Substitutions in an antibody Fv against CsgE

A leucine in a loop of the target sits where the antibody's heavy chain (HC) and light chain (LC) meet, with a glutamine and a lysine close by. The target is the curli production assembly/transport component CsgE from Hymenobacter.

Target sequence: MPPAKLEEALRLMLRADSASQHAGAESAGLVLDQALSKPGHDFYDLFYNSFEAPPGSNDFTVLVGERPGRGNSSLVVLTVNDQELIETPLPTRLDQMEELVAQAVEIAQGFLVEAQNVSRQLESGRRTPLEVY

Starting Fv: VH: EVQLQESGPSLVKPSQTLSLTCSVTGDSVTSNGWSWIRKFPGNKLEYMGYINSAGDALYHPSLKSRISITRDTSKNQYYLQLNSVTTEDTATYYCASLYLDVWGAGTTVTVSS VL: DIVLTQSPATLSVTPGDSVSLSCRASQSIDSWLHWYQQKSHESPRLLIKYASTLMSGIPSRFSGSGSGTDFTLSINSVETEDFGMYFCQQSYSMPLTFGGGTKLEIK

A model of the two together, with the target as the first chain:
């Protein structure tokens, strides 16, 4: 990942701790670029600029990776907290890329909301009868 | 400062499996992605693949049927395994950081009867 | 696959000469081209990323130029430590590919 992008991710992580006190403050999560080719990095840039973590999401890692597709094509792989959520061909046209990124943002946000809901259920129904973590 | 060091056999017989280790110091193997590259006699370089921070390994399509890249987080190492080698796999093998800005010293592997 | 063709294969010069090494891509790769140096018995060393961005610690006598299909690595006033192999590499699309190299040797 380019050094400027890593620095930006680290800055957002540090800021989220102090801002999470109220109003769906920015998260302490990390969004990493580990793509190899130009289209993969373009996906990351668009995703990073569009993605806003749900309020209260504090301990997440979003990873943008790349796989070889059929022939010489590439696949983008989106992983959130070690769960692969997306594996799909990287588009060649900007409008298709923007559409894919919008879908990816929604999928990542939905995953983080669902993870947050499960955590709350475990805390409230918790520790009495089952050792499910 | 990140340092990478390859280790493994210098001679492997045809049809066997080539196994190499890259030891990472100065960084955690889980905080970055890591690559394998090889250089054939005649100075031809080939990017072989990488393993990312999530442990997902990605390979050059021409090697996909024979290659495996894995890691061991407790040893801070990652590995190359190349199955069914032939004399055409004789090369110097390098481990490197994801974007190829840090390289190991390289280890030369000869595939010969 | 994107083929990178480096020329000349060998370039013989005297220290102090200025030289240019060529890398030509089989299709446009915008500026997604990188240059490496490999001296005898050493590993490759990244010199220039994205066609023209000099890596930290690389002497300013090295520079890169070009975009699209034609790229040049320039060395102003070659020094004795500059002799060795030079490779270009593209990251525009998978699979990542390298050029065949140019050997810079003493005349």
């Amino acid at each position: 990942m380019p050094p400027a992008k890593l620095e930006e991710a680290l800055r957002l992580m540090l800021r989220a701790d102090s801002a999470s006190q109220h109003a769906g403050a920015e998260s302490a999560g990390l969004v990493l670029d580990q793509a190899l080719s130009k289209p993969g990095h373009d996906f990351y840039d668009l995703f990073y600029n569009s993605f806003e973590a749900p309020p209260g999401s504090n301990d997440f890692t979003v990873l943008v990776g790349e796989r070889p597709g059929r022939g010489n094509s590439s696949l983008v792989v989106l992983t959130v907290n070690d769960q692969e959520l997306i594996e799909t061909p990287l588009p060649t046209r900007l409008d298709q890329m923007e559409e894919l990124v919008a879908q990816a943002v929604e999928i990542a946000q939905g995953f983080l909301v669902e993870a947050q809901n499960v955590s709350r259920q475990l805390e409230s129904g918790r520790r009495t009868p089952l050792e499910v973590y | 400062e990140v340092q990478l060091q390859e280790s493994g056999p210098s001679l492997v017989k045809p049809s066997q499996t080539l196994s190499l280790t890259c030891s990472v110091t100065g960084d955690s193997v889980t905080s970055n992605g890591w690559s394998w590259i090889r250089k054939f006699p005649g100075n031809k370089l080939e990017y072989m693949g990488y393993i990312n921070s999530a442990g997902d390994a990605l390979y050059h399509p021409s090697l996909k049927s024979r290659i495996s890249i894995t890691r061991d987080t407790s040893k801070n190492q990652y590995y190359l395994q190349l199955n069914s080698v032939t004399t055409e796999d004789t090369a110097t093998y390098y481990c490197a950081s994801l974007y190829l800005d840090v390289w190991g010293a390289g280890t030369t592997v000869t595939v010969s009867s | 696959d994107i083929v990178l063709t480096q020329s000349p294969a060998t370039l013989s010069v005297t220290p102090g000469d200025s030289v240019s090494l060529s890398c030509r891509a089989s299709q446009s790769i915008d500026s997604w081209l990188h240059w490496y140096q490999q001296k005898s018995h050493e590993s490759p060393r990244l010199l220039i990323k994205y066609a023209s961005t000099l890596m930290s610690g690389i002497p300013s006598r090295f520079s890169g130029s070009g975009s699209g299909t034609d790229f040049t690595l320039s060395i102003n006033s070659v020094e004795t430590e500059d002799f060795g192999m030079y490779f270009c590499q593209q990251s525009y699309s998978m699979p990542l590919t390298f050029g065949g190299g140019t050997k810079l040797e003493i005349k």

Numbering is sequential along each chain, and residues without an HC or LC label belong to the target. All structures and binding effects here are computed and still await experimental testing.

At the start, the leucine, L36, lies among HC Y47, HC Y50, HC L98, LC M94 and LC L96. HC CDR2 meets Q34 and the strands carrying R67 and E84, while the LC holds helical K38. Each variant is built from, and compared with, the best design so far, called the reference.

1. Does HC G33N make the binder attach better? Prediction: No, it attaches far less well. The CDR1 glycine only grazes Q34, and with asparagine the antibody cannot be placed reliably. There may be too little room for this side chain beside the target loop.

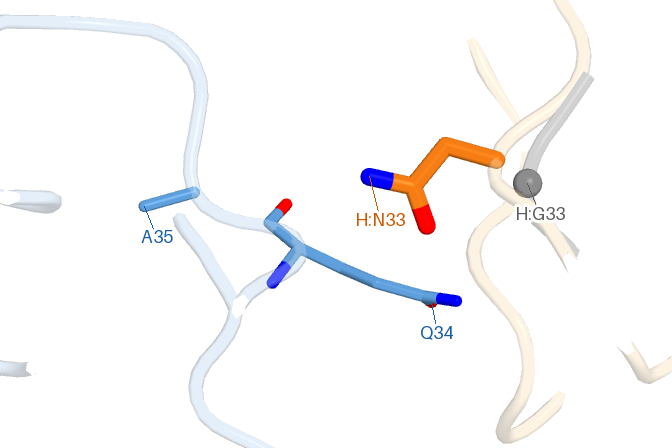
HC G33N is overlaid on the earlier pose near Q34 and A35, with the old side chain gray, the new one orange and target residues blue. These views use one predicted model apiece and draw its polar contacts as dashes; the discussion ignores those that don't recur across predictions.

2. What affinity change is expected for HC Y99W + LC D30G? Prediction: A large decrease. HC Y99, in CDR3, hydrogen-bonds to the backbone of D33 and A35 and rests against H41, while LC D30, in CDR1, just brushes K38. No dependable binding mode emerges. Losing the tyrosine hydroxyl is a plausible cause, but neither substitution is tested alone.

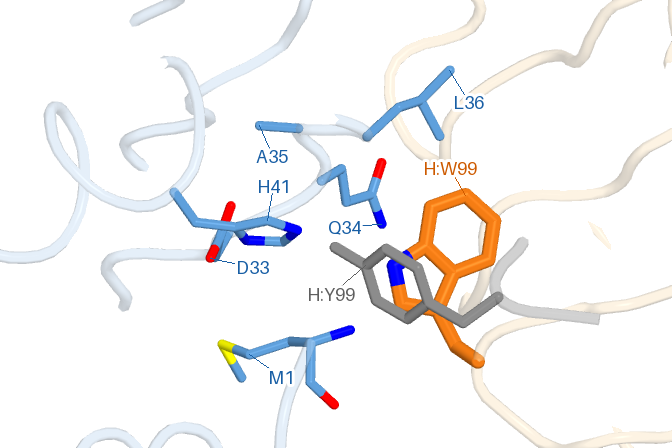
HC Y99W is overlaid on the earlier pose near D33, A35 and H41.

3. After HC Y50V, how well does the antibody bind? Prediction: Probably about as well as before. The CDR2 tyrosine hydrogen-bonds to the backbone of Q34 and E66 and lies against L36, whereas valine hardly reaches L36. Some neighboring packing also goes, but HC D56 no longer sits near the like-charged E84, which may offset the losses. The reference keeps tyrosine.

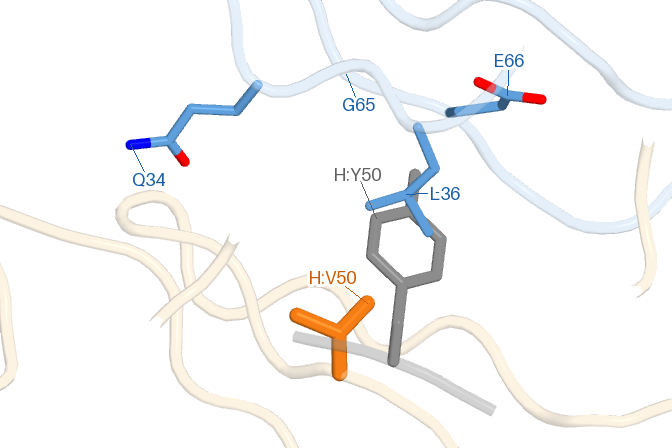
HC Y50V is shown with Q34, L36, G65 and E66.

4. Were the binder to carry HC N52I + LC W32E, how would it fare? Prediction: Likely far worse than the reference. HC N52, in CDR2, contacts Q34 and L63, and LC W32, in CDR1, covers K38 and H41. The variant's placement is uncertain. Glutamate may be a poor replacement for a broad ring even beside lysine, though isoleucine could also be responsible.

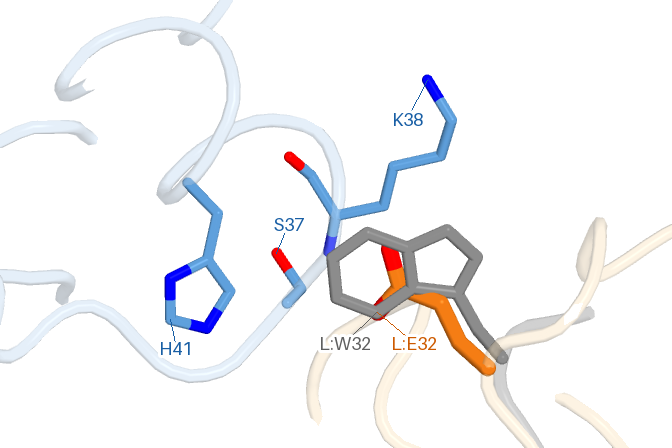
LC W32E is overlaid on the earlier pose near S37, K38 and H41.

5. Does the binder attach better after LC D30E? Prediction: Yes, it attaches better. Aspartate only skims K38, but glutamate lies against it and forms a salt bridge. The extra methylene probably brings the same charge within reach. This variant becomes the reference.

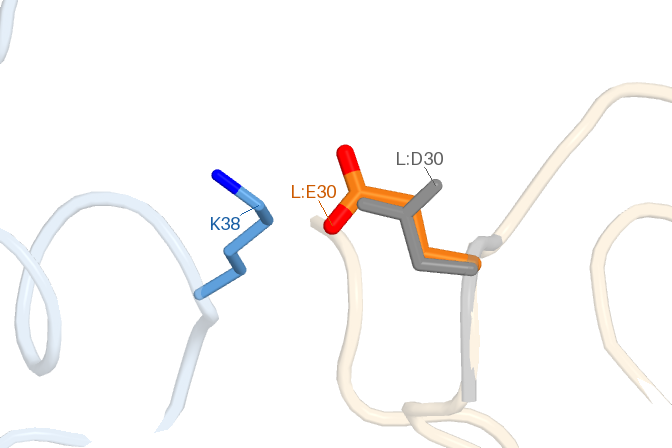
LC D30E is shown beside K38, with the old binder overlaid on the new pose.

6. What is the expected affinity change for HC L98S? Prediction: A large decrease. This CDR3 leucine sits against Q34 and L36, and serine yields no trustworthy complex. A small polar side chain probably leaves the target loop poorly supported.

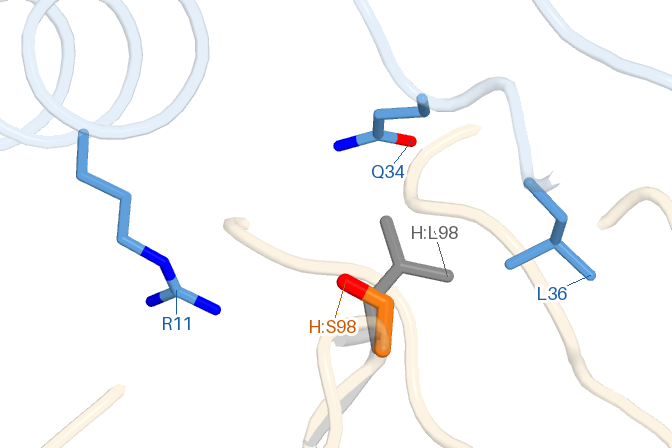
HC L98S is overlaid on the earlier pose near R11, Q34 and L36.

7. How well does the antibody bind with HC N52T + HC D56Q? Prediction: Probably far better than before. HC T52 contacts L63, where the asparagine contacted Q34. Also in CDR2, HC Q56 gives up the aspartate's salt bridge to R67, but replaces its like-charge approach to E84 with hydrogen bonds to T79 and E84. Elsewhere, HC H60 reaches P68 and the LC D1 backbone bonds to N72. Relief of repulsion is a reasonable explanation, although the substitutions come together. Both enter the reference.

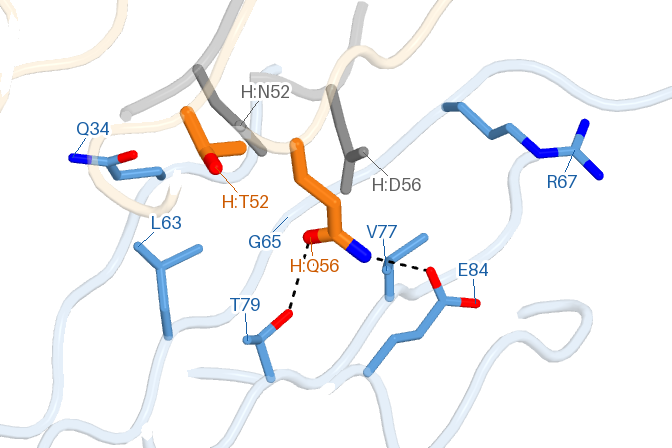
HC N52T + HC D56Q is shown with Q34, L63, R67, T79 and E84.

8. How would a binder carrying HC Y50K fare? Prediction: Likely far worse than the reference. The tyrosine still meets L36 and the backbone of Q34 and E66, while the lysine variant has no convincing placement. Since valine is tolerated in the starting design, a charge beside hydrophobic L36 seems a likelier cause than lost hydrogen bonds.

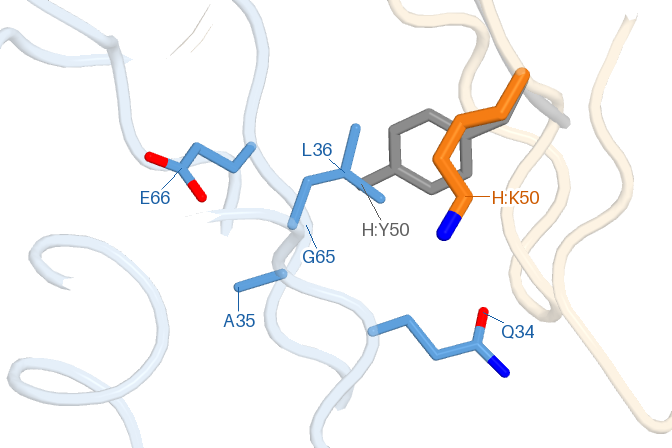
HC Y50K is overlaid on the earlier pose near Q34, L36 and E66.

9. Does LC S93D improve attachment? Prediction: No, the binder attaches less well. Both residues at this CDR3 position make only glancing contact with S37 and N72. The bond from LC D1 to N72 disappears, which may contribute, but the local contacts do not explain the decline.

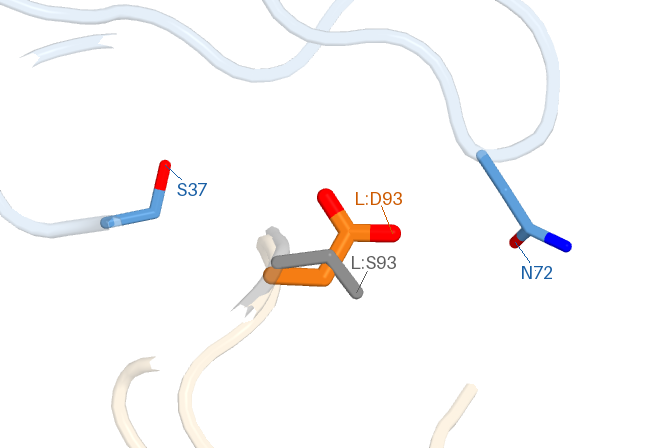
LC S93D is shown with S37 and N72.

10. What change in affinity is expected from HC T52N + LC W32Y? Prediction: A large decrease. The restored asparagine contacts Q34 instead of L63, and the tyrosine keeps K38 but loses H41. The antibody shifts, and HC Q56 loses its bond to E84, although LC E30 regains a salt bridge to K38 that is absent from the current reference. Either substitution, or both, could drive the loss.

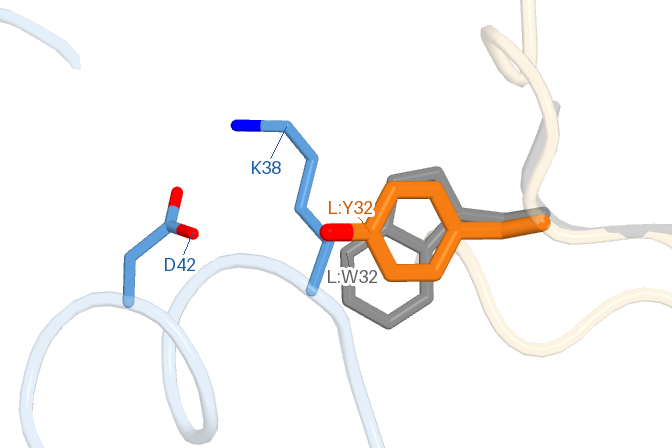
LC W32Y is shown near K38 and D42, with the old binder overlaid on the new pose.

11. After HC L98Y + HC Y99F, how well does the antibody bind? Prediction: Probably far less well than before. In the reference, HC L98 contacts Q34, while HC Y99 lies against L36 and H41 and bonds to the D33 and A35 backbone. The variant cannot be positioned with confidence. Phenylalanine lacks the bonding hydroxyl and the new tyrosine may crowd the loop, but their effects cannot be separated.

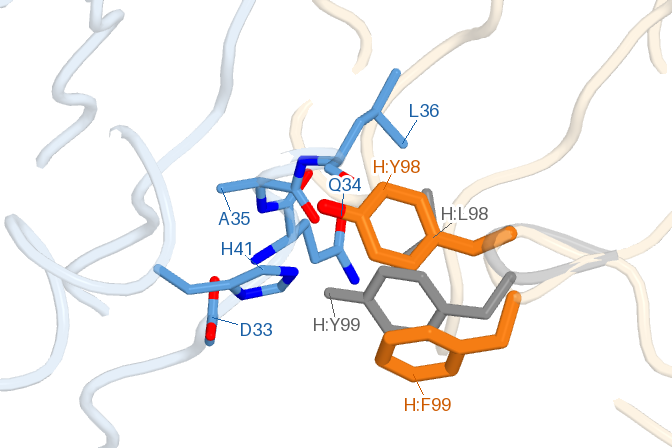
HC L98Y + HC Y99F is overlaid on the earlier pose near D33, Q34, A35, L36 and H41.

12. Were the binder to carry LC S91N, how would it compare? Prediction: Likely on par with the reference. This CDR3 position keeps its backbone-to-backbone hydrogen bond with K38. Asparagine adds a bond to the L36 backbone, while HC H60 loses contact with P68. The changes may cancel, and serine stays.

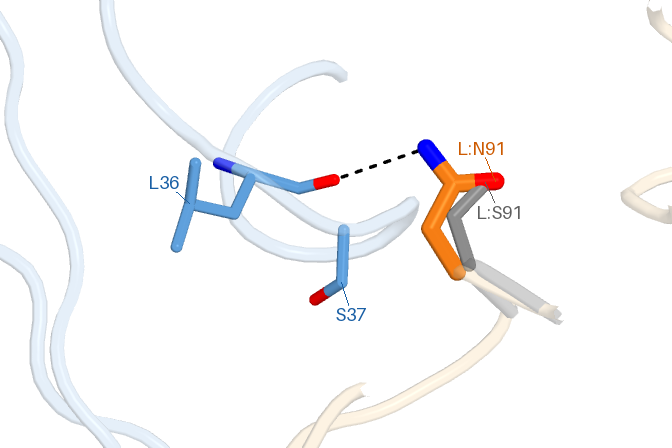
LC S91N is shown near L36 and S37, with the old binder overlaid on the new pose.

13. Is attachment better after LC L96F? Prediction: No, it is far weaker. The CDR3 leucine nestles against L36, and phenylalanine leaves the binding mode unresolved. Both are hydrophobic, so the ring's size or shape is the likely difficulty.

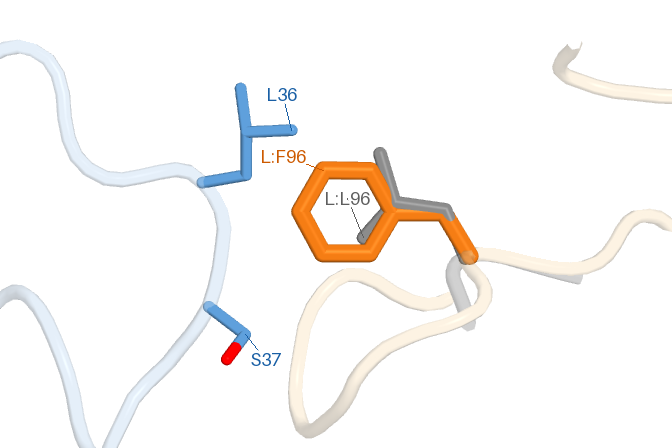
LC L96F is overlaid on the earlier pose near L36 and S37.

14. What is the expected affinity change for HC L58S? Prediction: An increase. The CDR2 leucine contacts G65 and V77, whereas serine hydrogen-bonds to the E66 backbone and lies against R67. HC Q56 trades its bonds to T79 and E84 for one to R67 while still touching E84, and HC A54 meets T79. A small hydroxyl side chain seems to suit this strand's accessible backbone. The substitution joins the reference.

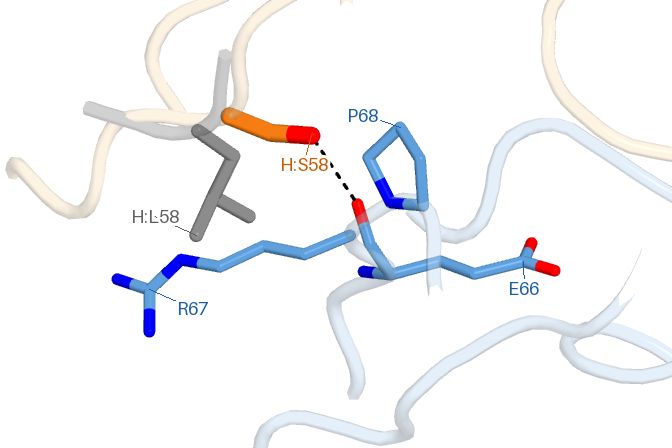
HC L58S is shown near E66, R67 and P68, with the old binder overlaid on the new pose.

15. How well does the antibody bind after HC L98H? Prediction: Probably less well than before. Histidine keeps the leucine's contact with Q34 and adds L36. However, HC Y99 loses its L36 contact and its bond to A35, and LC Y92 loses its backbone bond with K38. The polar ring appears to unsettle the surrounding interface.

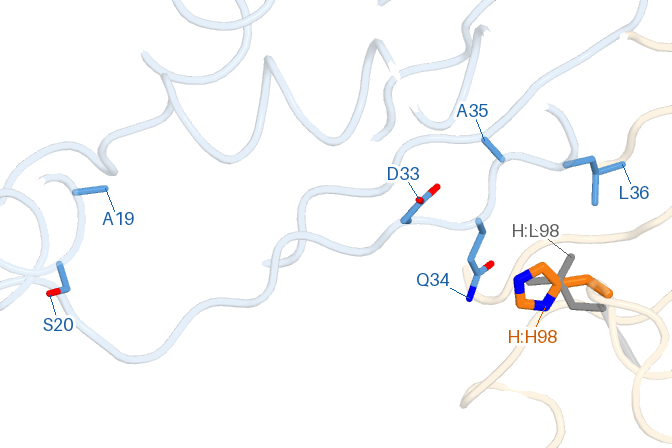
HC L98H is shown with D33, Q34, A35 and L36.

The best design is variant 14, which carries HC N52T + HC D56Q + HC L58S + LC D30E. It is predicted to bind far better than the starting Fv, and its interface is modelled with confidence.

Final Fv: VH: EVQLQESGPSLVKPSQTLSLTCSVTGDSVTSNGWSWIRKFPGNKLEYMGYITSAGQASYHPSLKSRISITRDTSKNQYYLQLNSVTTEDTATYYCASLYLDVWGAGTTVTVSS VL: DIVLTQSPATLSVTPGDSVSLSCRASQSIESWLHWYQQKSHESPRLLIKYASTLMSGIPSRFSGSGSGTDFTLSINSVETEDFGMYFCQQSYSMPLTFGGGTKLEIK

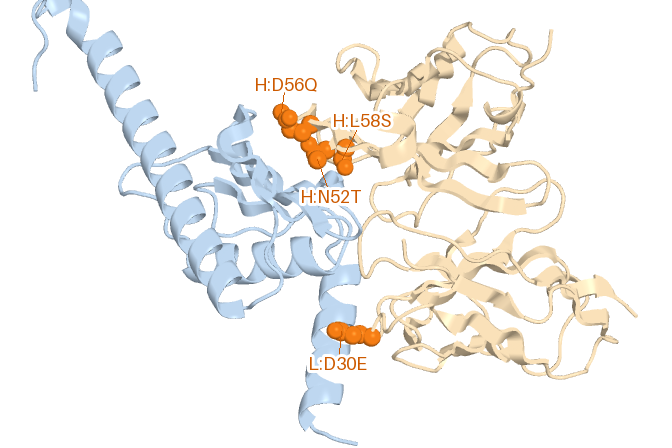
The final complex is shown with the target pale blue, the binder pale orange and the side chains that differ from the start as orange spheres.

The predictions favor a close, uncharged fit around the loop bearing Q34 and L36. That means leucine at HC 98 and LC 96, and tyrosine at HC 99 to reach the target backbone, although HC 99 is varied only in paired substitutions. HC 50 accepts tyrosine or, in the starting design, valine. At K38 and H41, they favor glutamate at LC 30, backbone bonds from LC 91 and LC 92, and, again on paired evidence, tryptophan at LC 32. Along the strands, they favor neutral polar side chains: threonine at HC 52 together with glutamine at HC 56, and serine at HC 58.

They disfavor replacing HC G33 with asparagine, putting lysine at HC 50 or aspartate at LC 93, enlarging LC 96 to a ring, and making HC 98 polar. A new contact appears to help only when the interactions around it survive or are adequately replaced.